# Designing a minibinder for a bacterial LRAT domain-containing protein

Target, a bacterial LRAT domain-containing protein: MGFEVVESSVLELFKMPIQELAGFADHYYLAETANLYDSMSWGASGLELHGLVRITPKELERVKRFISVARYGIAVNNCEHFANYVLHGIICPPWH

Starting binder: GLSYKDFKRLVEKIIKANAKKLSPDIIEKIRDLVKNNKDRLELLLALASEAAKNHPAKLSFYFESDDGKTKMLLSFYFNKDGSVDYDLEELKQ

Modelled complex:
């Protein structure tokens, strides 16, 4: 039921093909299971929050930090970058 | 950004405007989401409002009728100018 802060991470990285690109690229999202209705991602609409998302304080801090830096010209959809950063703190190279 | 109080008012407007699409049990579930999750919604609304300053942001909530026959997705789109649009969609079974 909405956004809940927890002590231990329960999020995993999932991907699905993007139909508009004939499966050439994937959409990456964070969730407990492969269910888009309980997920968090960075998509075409920016931050996308669906249903119940349980997040650690560190993961939440990374979400906030990613939001704060996104304004400086991440022109390419960075769903994979967002997911890896939130989960692991890994800074990924931008795709084009 | 959108406060919890403003969000609660918006949700009631949405229920009223869509009453003929919504069964009583889904209406109750929508109201329960708002009533029972004040702190979590405040966090979500703050994050979405902050994100919207530079990029649009989206919140969505899934509701299912007690008999499982009606599935609804309520989405909120946070715009850079501070406005919030909504969409209420019945999902295919």
């Amino acid at each position: 039921m909405g956004f809940e802060v927890v002590e231990s991470s329960v999020l995993e990285l999932f991907k699905m093909p993007i139909q508009e690109l004939a499966g050439f690229a994937d959409h990456y999202y964070l969730a407990e299971t492969a269910n888009l209705y309980d997920s968090m991602s960075w998509g075409a609409s920016g931050l996308e929050l669906h249903g119940l998302v349980r997040i650690t304080p560190k993961e939440l801090e990374r979400v906030k930090r990613f939001i704060s830096v996104a304004r400086y010209g991440i022109a390419v959809n960075n769903c994979e970058h967002f997911a890896n950063y939130v989960l692991h703190g890994i800074i990924c190279p931008p795709w084009h | 950004g959108l406060s919890y109080k403003d969000f609660k008012r918006l949700v009631e407007k949405i229920i009223k405007a869509n009453a003929k699409k919504l069964s009583p049990d889904i209406i109750e579930k929508i109201r329960d989401l708002v009533k029972n999750n004040k702190d979590r919604l405040e966090l979500l609304l703050a994050l979405a409002s902050e994100a919207a300053k530079n990029h649009p942001a989206k919140l969505s909530f899934y509701f299912e009728s007690d008999d499982g026959k009606t599935k609804m997705l309520l989405s909120f789109y946070f715009n850079k100018d501070g406005s919030v649009d909504y969409d209420l969609e019945e999902l295919k079974q």

All structures and outcomes here are computed predictions, not laboratory measurements.

## 1. Phe61→His

Would Phe61→His, in the binder's first strand, be preferred over the starting design for engaging the target?

Result: Yes, it is predicted to bind better and becomes the baseline. Phe61 has no steady partner, whereas His61 rests against target Met1. Binder Leu44 also reaches Met1, while losing target Phe3. The smaller, more polar ring may fit better beside the target's N-terminus.

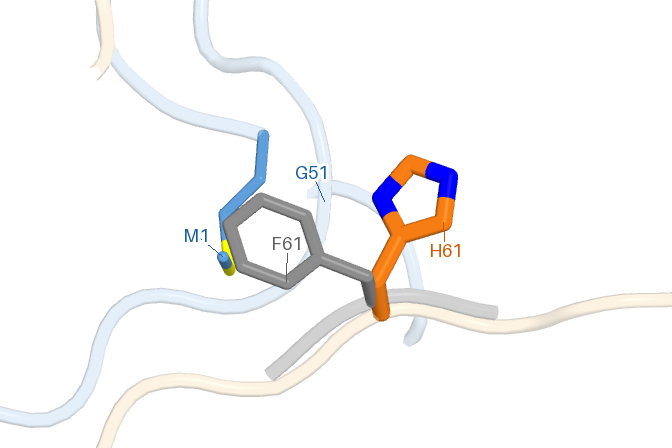
Phe61→His near target Met1 and Gly51, with the old side chain gray, the new one orange and target residues blue. Only one of the repeated predictions is pictured each time, with dashes for its possible hydrogen bonds; the discussion ignores those that don't recur across predictions.

## 2. Arg40→Met, Ala51→Leu, Leu59→Met, Leu73→Phe

Are Arg40→Met and Ala51→Leu in the binder's third helix, with Leu59→Met and Leu73→Phe in its strands, predicted to strengthen or weaken binding?

Result: They are predicted to weaken it greatly, so the baseline stays. The variant cannot be placed reliably on the target. Methionine cannot keep Arg40's salt bridge to target Glu4, and leucine may crowd the spot where Ala51 meets target Leu47 and Ile67, but neither effect is isolated.

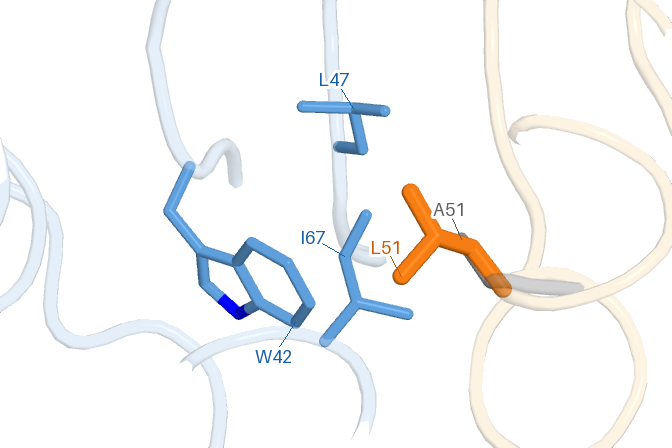
Ala51→Leu overlaid on the baseline pose, near target Trp42, Leu47 and Ile67.

## 3. His55→Gly, Ala57→Ser

Is binding lost with His55→Gly, in the loop after the binder's third helix, and Ala57→Ser, in its first strand?

Result: No, predicted binding improves, and both changes are kept. Gly55 gives up histidine's contacts with target Trp42 and Ala70, while Ser57 hydrogen-bonds to the backbone of target Leu47, which alanine only grazes. The new bond, a more flexible loop, or both could account for the gain.

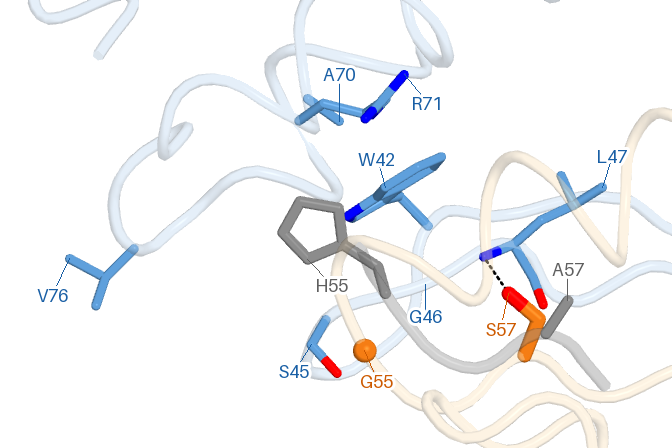
His55→Gly and Ala57→Ser near target Trp42, Ser45, Leu47 and Ala70.

## 4. Leu41→Met, Leu47→Arg

Do you think Leu41→Met and Leu47→Arg, in the binder's third helix, leave the target bound more firmly than the baseline does?

Result: No, far less firmly in the prediction, and both are dropped. No dependable arrangement of the complex emerges. In the baseline, binder Leu41 only brushes target Met1, but binder Leu47 nestles against target Phe3 and Ile67. Burying a charge in that hydrophobic patch seems the likelier problem.

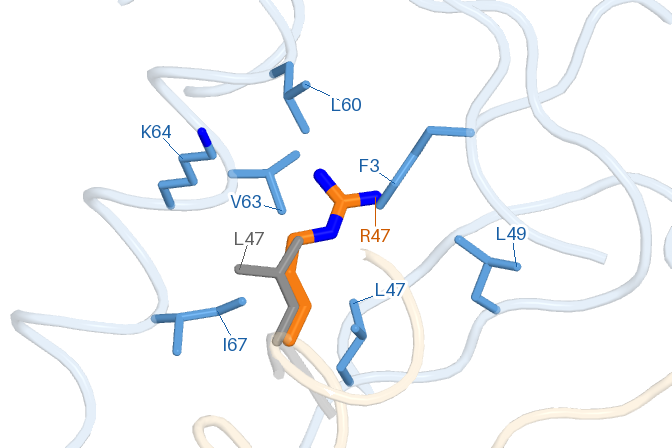
Binder Leu47→Arg overlaid on the baseline pose, near target Phe3, Lys64 and Ile67.

## 5. Ala51→Ser, Asn54→Lys, Pro56→Gly, Asp85→Glu

Would a binder with Ala51→Ser and Asn54→Lys in the third helix, Pro56→Gly in the following loop and Asp85→Glu in the third strand be preferred over the baseline?

Result: Yes, it is predicted to bind better, and all four changes carry forward. Ser51 trades packing against target Trp42 and Ile67 for a hydrogen bond to the backbone of target Leu47. Lys54 bonds to the backbone of target Ile67 and Ser68 and lies against Tyr72. Asn54's bond to target Ser45 goes, but Gly56 now pairs with that residue, backbone to backbone. Glu85 makes no steady contact. Satisfying more target backbone groups plausibly helps, though no single change can be credited.

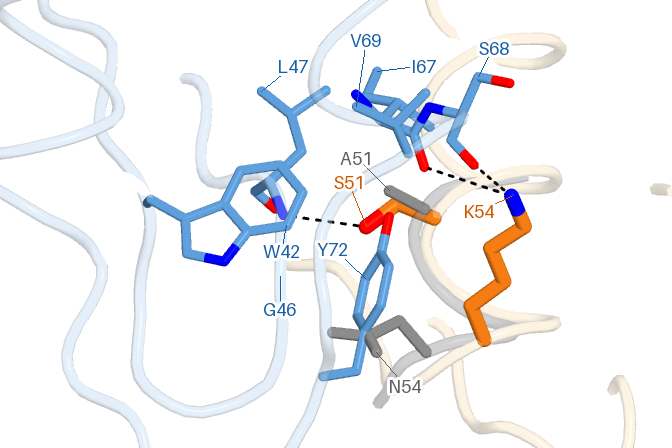
Asn54→Lys and Ala51→Ser near target Leu47, Ile67, Ser68 and Tyr72.

## 6. Lys58→Arg

Is Lys58→Arg, in the binder's first strand, predicted to strengthen or weaken binding?

Result: Neither; predicted binding stays about the same, and Lys58 remains. Arginine loses contact with target His50 but keeps a positive charge beside target Glu48. It also keeps the hydrogen bonds to target Leu47 and Leu49, which come from the backbone.

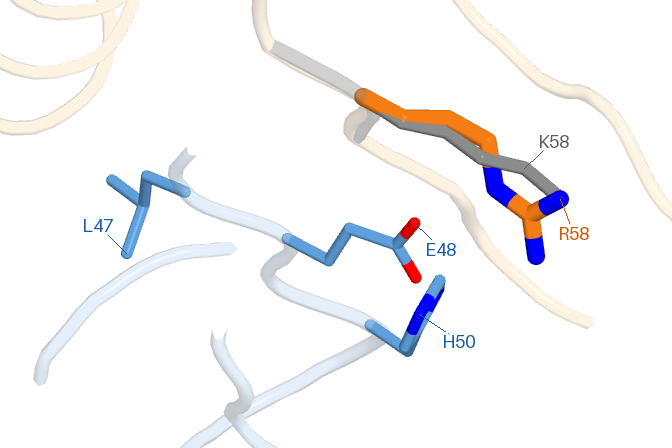
Lys58→Arg near target Leu47, Glu48 and His50.

## 7. Ala48→Asn, Ser60→Asn

Is binding lost with Ala48→Asn in the binder's third helix and Ser60→Asn in its first strand?

Result: Yes, predicted binding declines sharply, and neither is kept. The direct contacts do not explain this: Asn48 still skims target Leu47, and Asn60 retains serine's hydrogen bonds to target Leu49, His50 and Gly51. Elsewhere, target Met1 loses binder Phe7 and Leu44 and gains Leu41.

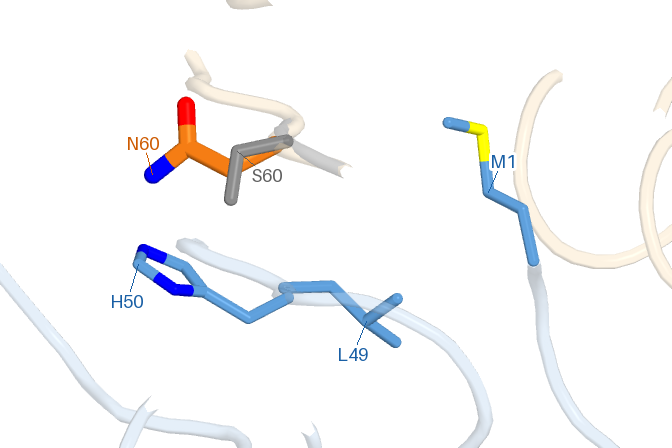
Ser60→Asn near target Met1, Leu49 and His50.

## 8. Leu43→Met, Leu59→Tyr, Tyr62→His, Leu91→Phe

Would you expect a firmer hold with Leu43→Met in the binder's third helix, Leu59→Tyr and Tyr62→His in its first strand, and Leu91→Phe near its end?

Result: No, the predicted hold is much weaker, and the baseline stands. Met43 gains packing against target Phe3, and position 59 leaves target Met1 for Leu49 and Gly51. His62 still meets target Tyr37, but Phe91 hardly does. Binder Phe7 and Leu44 also lose Met1, so disrupted packing there may outweigh the new contacts.

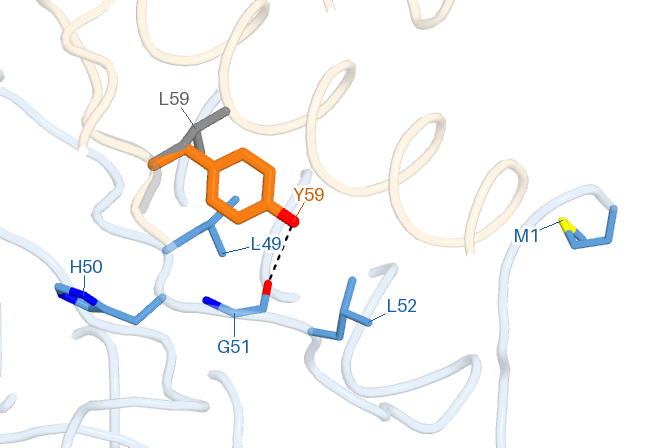
Leu59→Tyr near target Met1, Leu49 and Gly51.

## 9. Arg40→Asp, Leu47→Gln, Ala48→Glu, Leu73→Ser

Would a binder with Arg40→Asp, Leu47→Gln and Ala48→Glu in the third helix, plus Leu73→Ser in the second strand, be preferred?

Result: No, the baseline is predicted to bind far better and is retained. The variant has no trustworthy placement. In the baseline, Arg40 touches target Met1, Gly2 and Leu52, binder Leu47 covers target Phe3, Lys64 and Ile67, and Leu73 meets target Tyr37. Polar replacements probably spoil hydrophobic packing, and Asp40 may repel target Glu4.

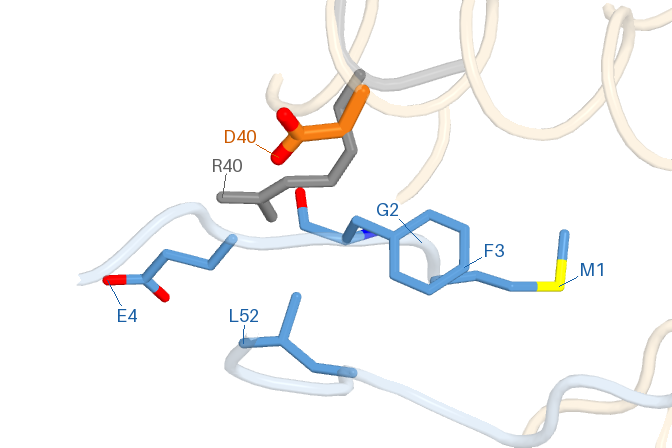
Arg40→Asp overlaid on the baseline pose, near target Met1, Gly2, Glu4 and Leu52.

## 10. Ser60→Pro

Is Ser60→Pro, in the binder's first strand, predicted to strengthen or weaken binding?

Result: It is predicted to weaken it greatly, so Ser60 stays. Serine pairs with the backbone of target Leu49 and Gly51 and hydrogen-bonds to target His50. Proline, which has neither a backbone NH nor a hydroxyl, loses all these bonds. Broken strand pairing is the likely cause.

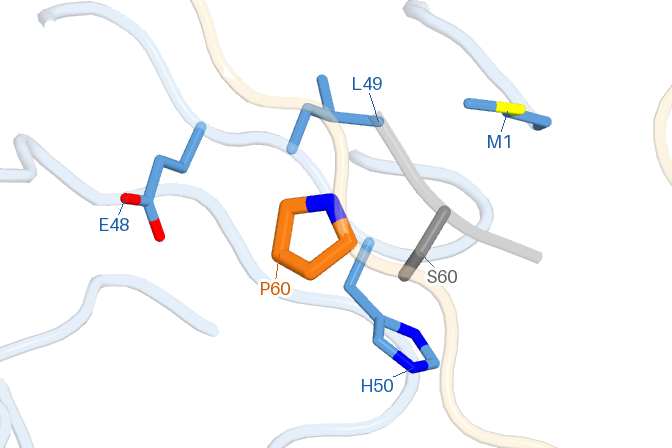
Ser60→Pro near target Glu48, Leu49 and His50.

## 11. Lys54→Trp

Is binding lost with Lys54→Trp, at the end of the binder's third helix?

Result: Yes, predicted binding declines, and lysine remains. Tryptophan leans on target Arg71 but gives up the contact with Tyr72 and the bonds to the backbone of Ile67 and Ser68. Carbonyls at the end of that target helix probably suit a flexible, positive donor better than a bulky ring.

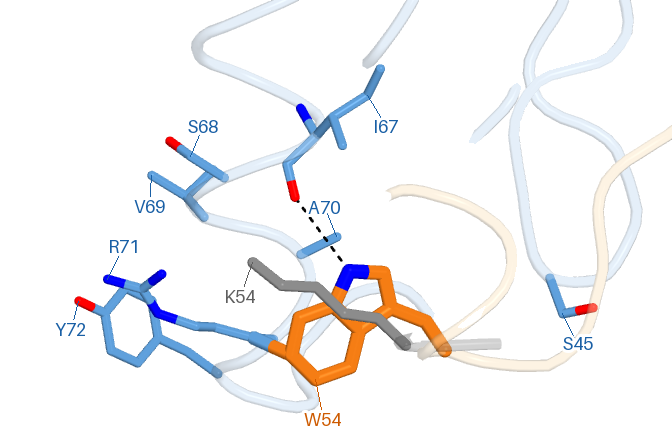
Lys54→Trp near target Ile67, Ser68, Arg71 and Tyr72.

## 12. Phe76→Leu

What is your guess: does Phe76→Leu, in the binder's second strand, leave the target bound more firmly?

Result: No, about as firmly in the prediction, and the baseline is unchanged. Phenylalanine sits against target Met1, while leucine scarcely reaches it. That contact seems dispensable, perhaps because several other binder residues surround Met1.

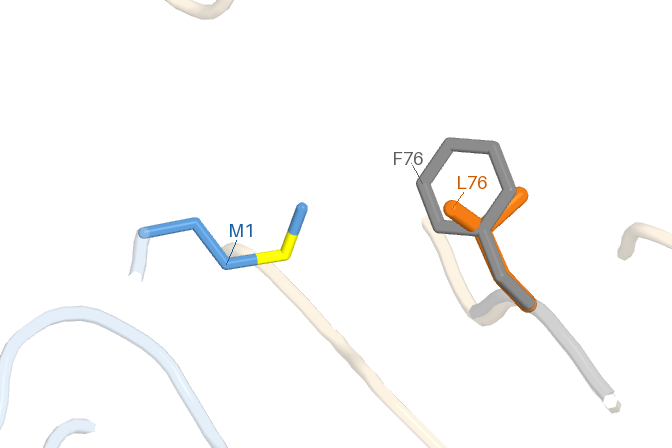
Phe76→Leu near target Met1.

## 13. Phe76→Met

Would Phe76→Met, at the same binder position, be preferred over the baseline?

Result: No; neither is predicted to bind better, so Phe76 stays. Methionine preserves the contact with target Met1, and binder Arg40 gains a salt bridge to target Glu4 without evident benefit. Position 76 appears to accept various hydrophobic side chains.

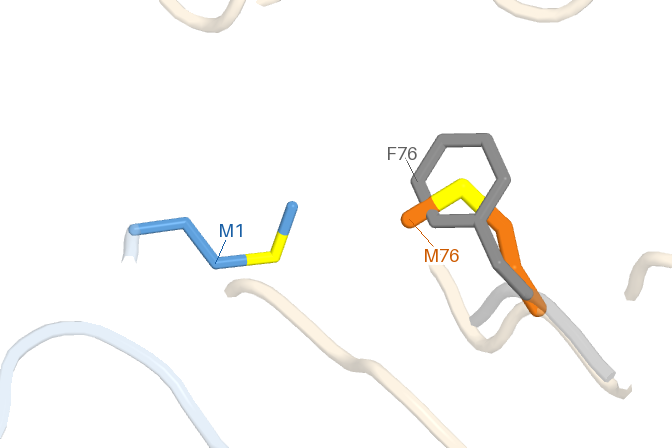
Phe76→Met near target Met1.

## 14. Leu44→Gln

Is Leu44→Gln, in the binder's third helix, predicted to strengthen or weaken binding?

Result: Neither; predicted binding is similar, and leucine is retained. Glutamine keeps the contacts with target Gly2 and Leu49 but loses Met1. New hydrogen bonds from binder Asn37 and Arg40 to the backbone of target Met1 and Phe3 may compensate.

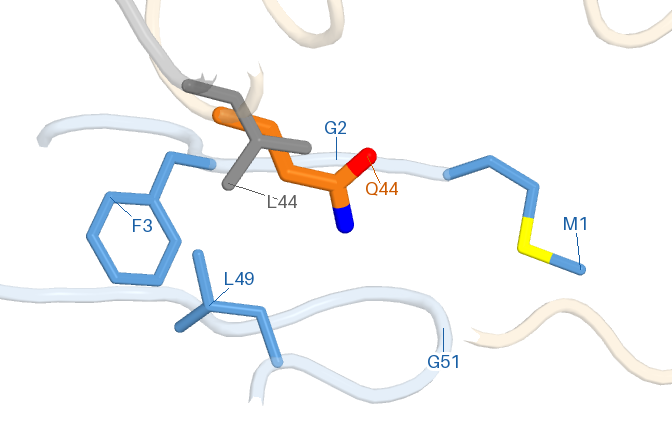
Leu44→Gln near target Met1, Gly2 and Leu49.

## 15. Leu73→Ala

Is binding lost with Leu73→Ala, in the binder's second strand?

Result: No, predicted binding is preserved, though the change is not adopted. The short alanine loses leucine's contact with target Tyr37, while binder Tyr62 gains a hydrogen bond to target His50. Leucine may add little because binder Tyr62 and Leu91 also cover Tyr37.

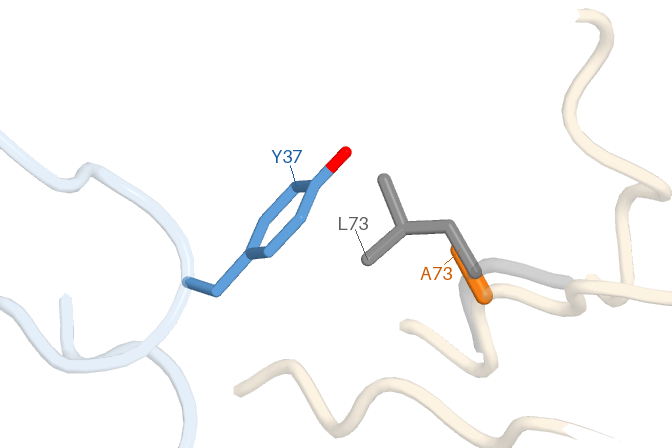
Leu73→Ala near target Tyr37.

## 16. Leu43→Val, Gly55→Pro

Do you expect Leu43→Val in the binder's third helix and Gly55→Pro in the following loop to hold the target more firmly?

Result: No, less firmly by prediction, and both are set aside. Valine, like leucine, makes only glancing contact. Pro55 gains packing against target Trp42 and Gly46, but binder Lys54 and Ser57 lose their bonds to target Ser68 and Leu47, respectively. A stiffer loop may displace its neighbours, although valine could contribute.

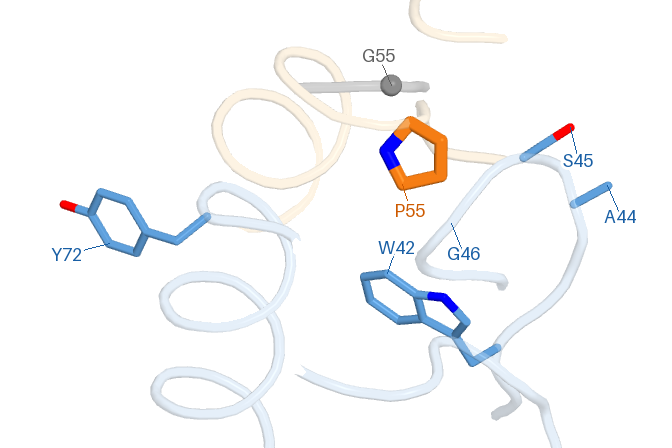
Gly55→Pro near target Trp42, Ser45, Gly46 and Tyr72.

## 17. His61→Met

Would His61→Met, in the binder's first strand, be preferred for engaging the target?

Result: No, the baseline is predicted to bind better and stays. Met61 still touches target Met1, but binder Phe7, Leu44 and Phe76 no longer do. Histidine outperforms both methionine and phenylalanine here, perhaps because its compact, polar ring helps seat Met1 among those neighbours.

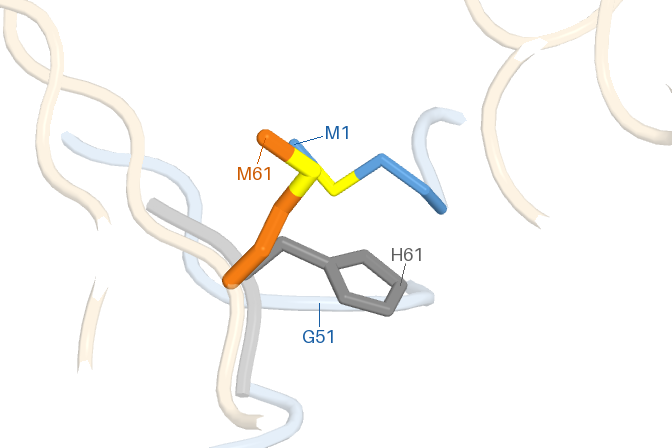
His61→Met near target Met1 and Gly51.

## 18. Leu44→Ile, Ser51→Asn

Are Leu44→Ile and Ser51→Asn, in the binder's third helix, predicted to strengthen or weaken binding?

Result: They are predicted to weaken it and are not kept. Ile44 exchanges target Met1 for Phe3. Asn51 keeps the bond to target Leu47 and adds packing there and against target Trp42 and Ile67, yet binder Ser57 loses its own bond to that backbone. The larger asparagine may crowd this corner, but its effect is not isolated.

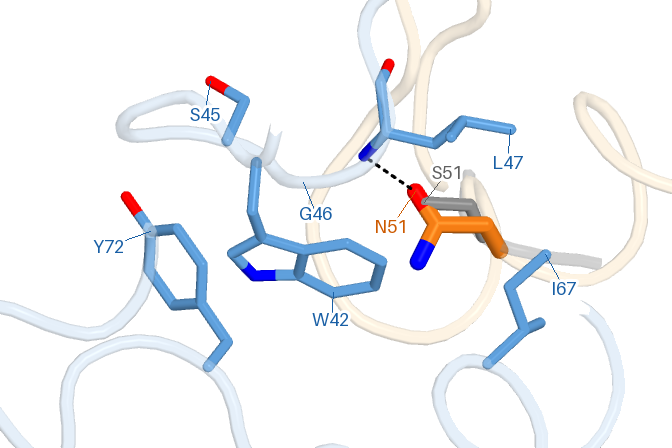
Ser51→Asn near target Trp42, Leu47 and Ile67.

## 19. Leu73→Lys

Is binding lost with Leu73→Lys, in the binder's second strand?

Result: No, predicted binding holds about level, and the baseline remains. Lysine leaves target Tyr37 and only brushes target His50. As with alanine, this suggests that leucine's contact is not essential.

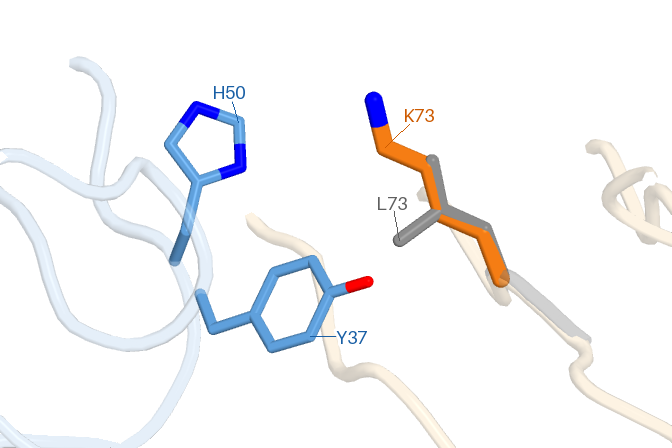
Leu73→Lys near target Tyr37 and His50.

## What the predictions favor

The best design comes from step 5 and is predicted to bind far better than the start. It carries Ala51→Ser, Asn54→Lys, His55→Gly, Pro56→Gly, Ala57→Ser, Phe61→His and Asp85→Glu.

Final binder: GLSYKDFKRLVEKIIKANAKKLSPDIIEKIRDLVKNNKDRLELLLALASESAKKGGSKLSHYFESDDGKTKMLLSFYFNKDGSVEYDLEELKQ

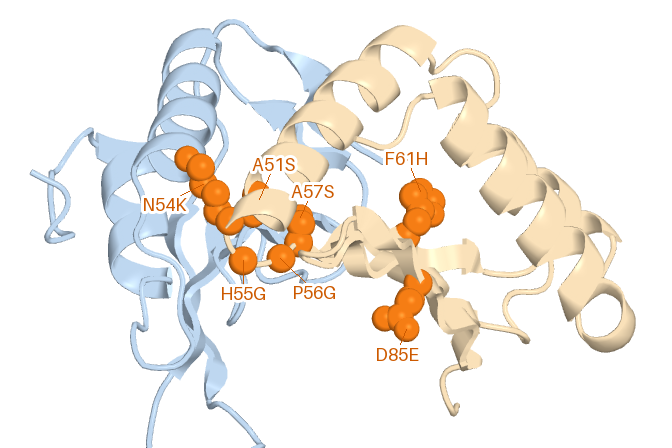
The final complex, with the target pale blue, the binder pale orange and side chains that differ from the start as orange spheres.

The predictions favor a binder strand that pairs, through positions 58 and 60, with the target backbone from Leu47 to Gly51. Lysine or arginine serves at 58, serine is favored at 60, and histidine at 61 suits target Met1. On the binder's third helix, they favor keeping hydrophobic Leu47 against target Phe3 and Ile67, and Arg40 by the target's N-terminus, although both are tested only in combined changes.

Where helix turns into strand, they favor hydrogen-bond donors and flexibility as a group: small serines at binder positions 51 and 57, lysine at 54, and glycines at 55 and 56. Binder positions 44, 73 and 76 tolerate the single changes tried.

The predictions disfavor proline at binder position 60, tryptophan at 54, and methionine or phenylalanine at 61. Less certainly, they argue against polar or charged residues at 47, an acid at 40, larger side chains at 51 and proline at 55.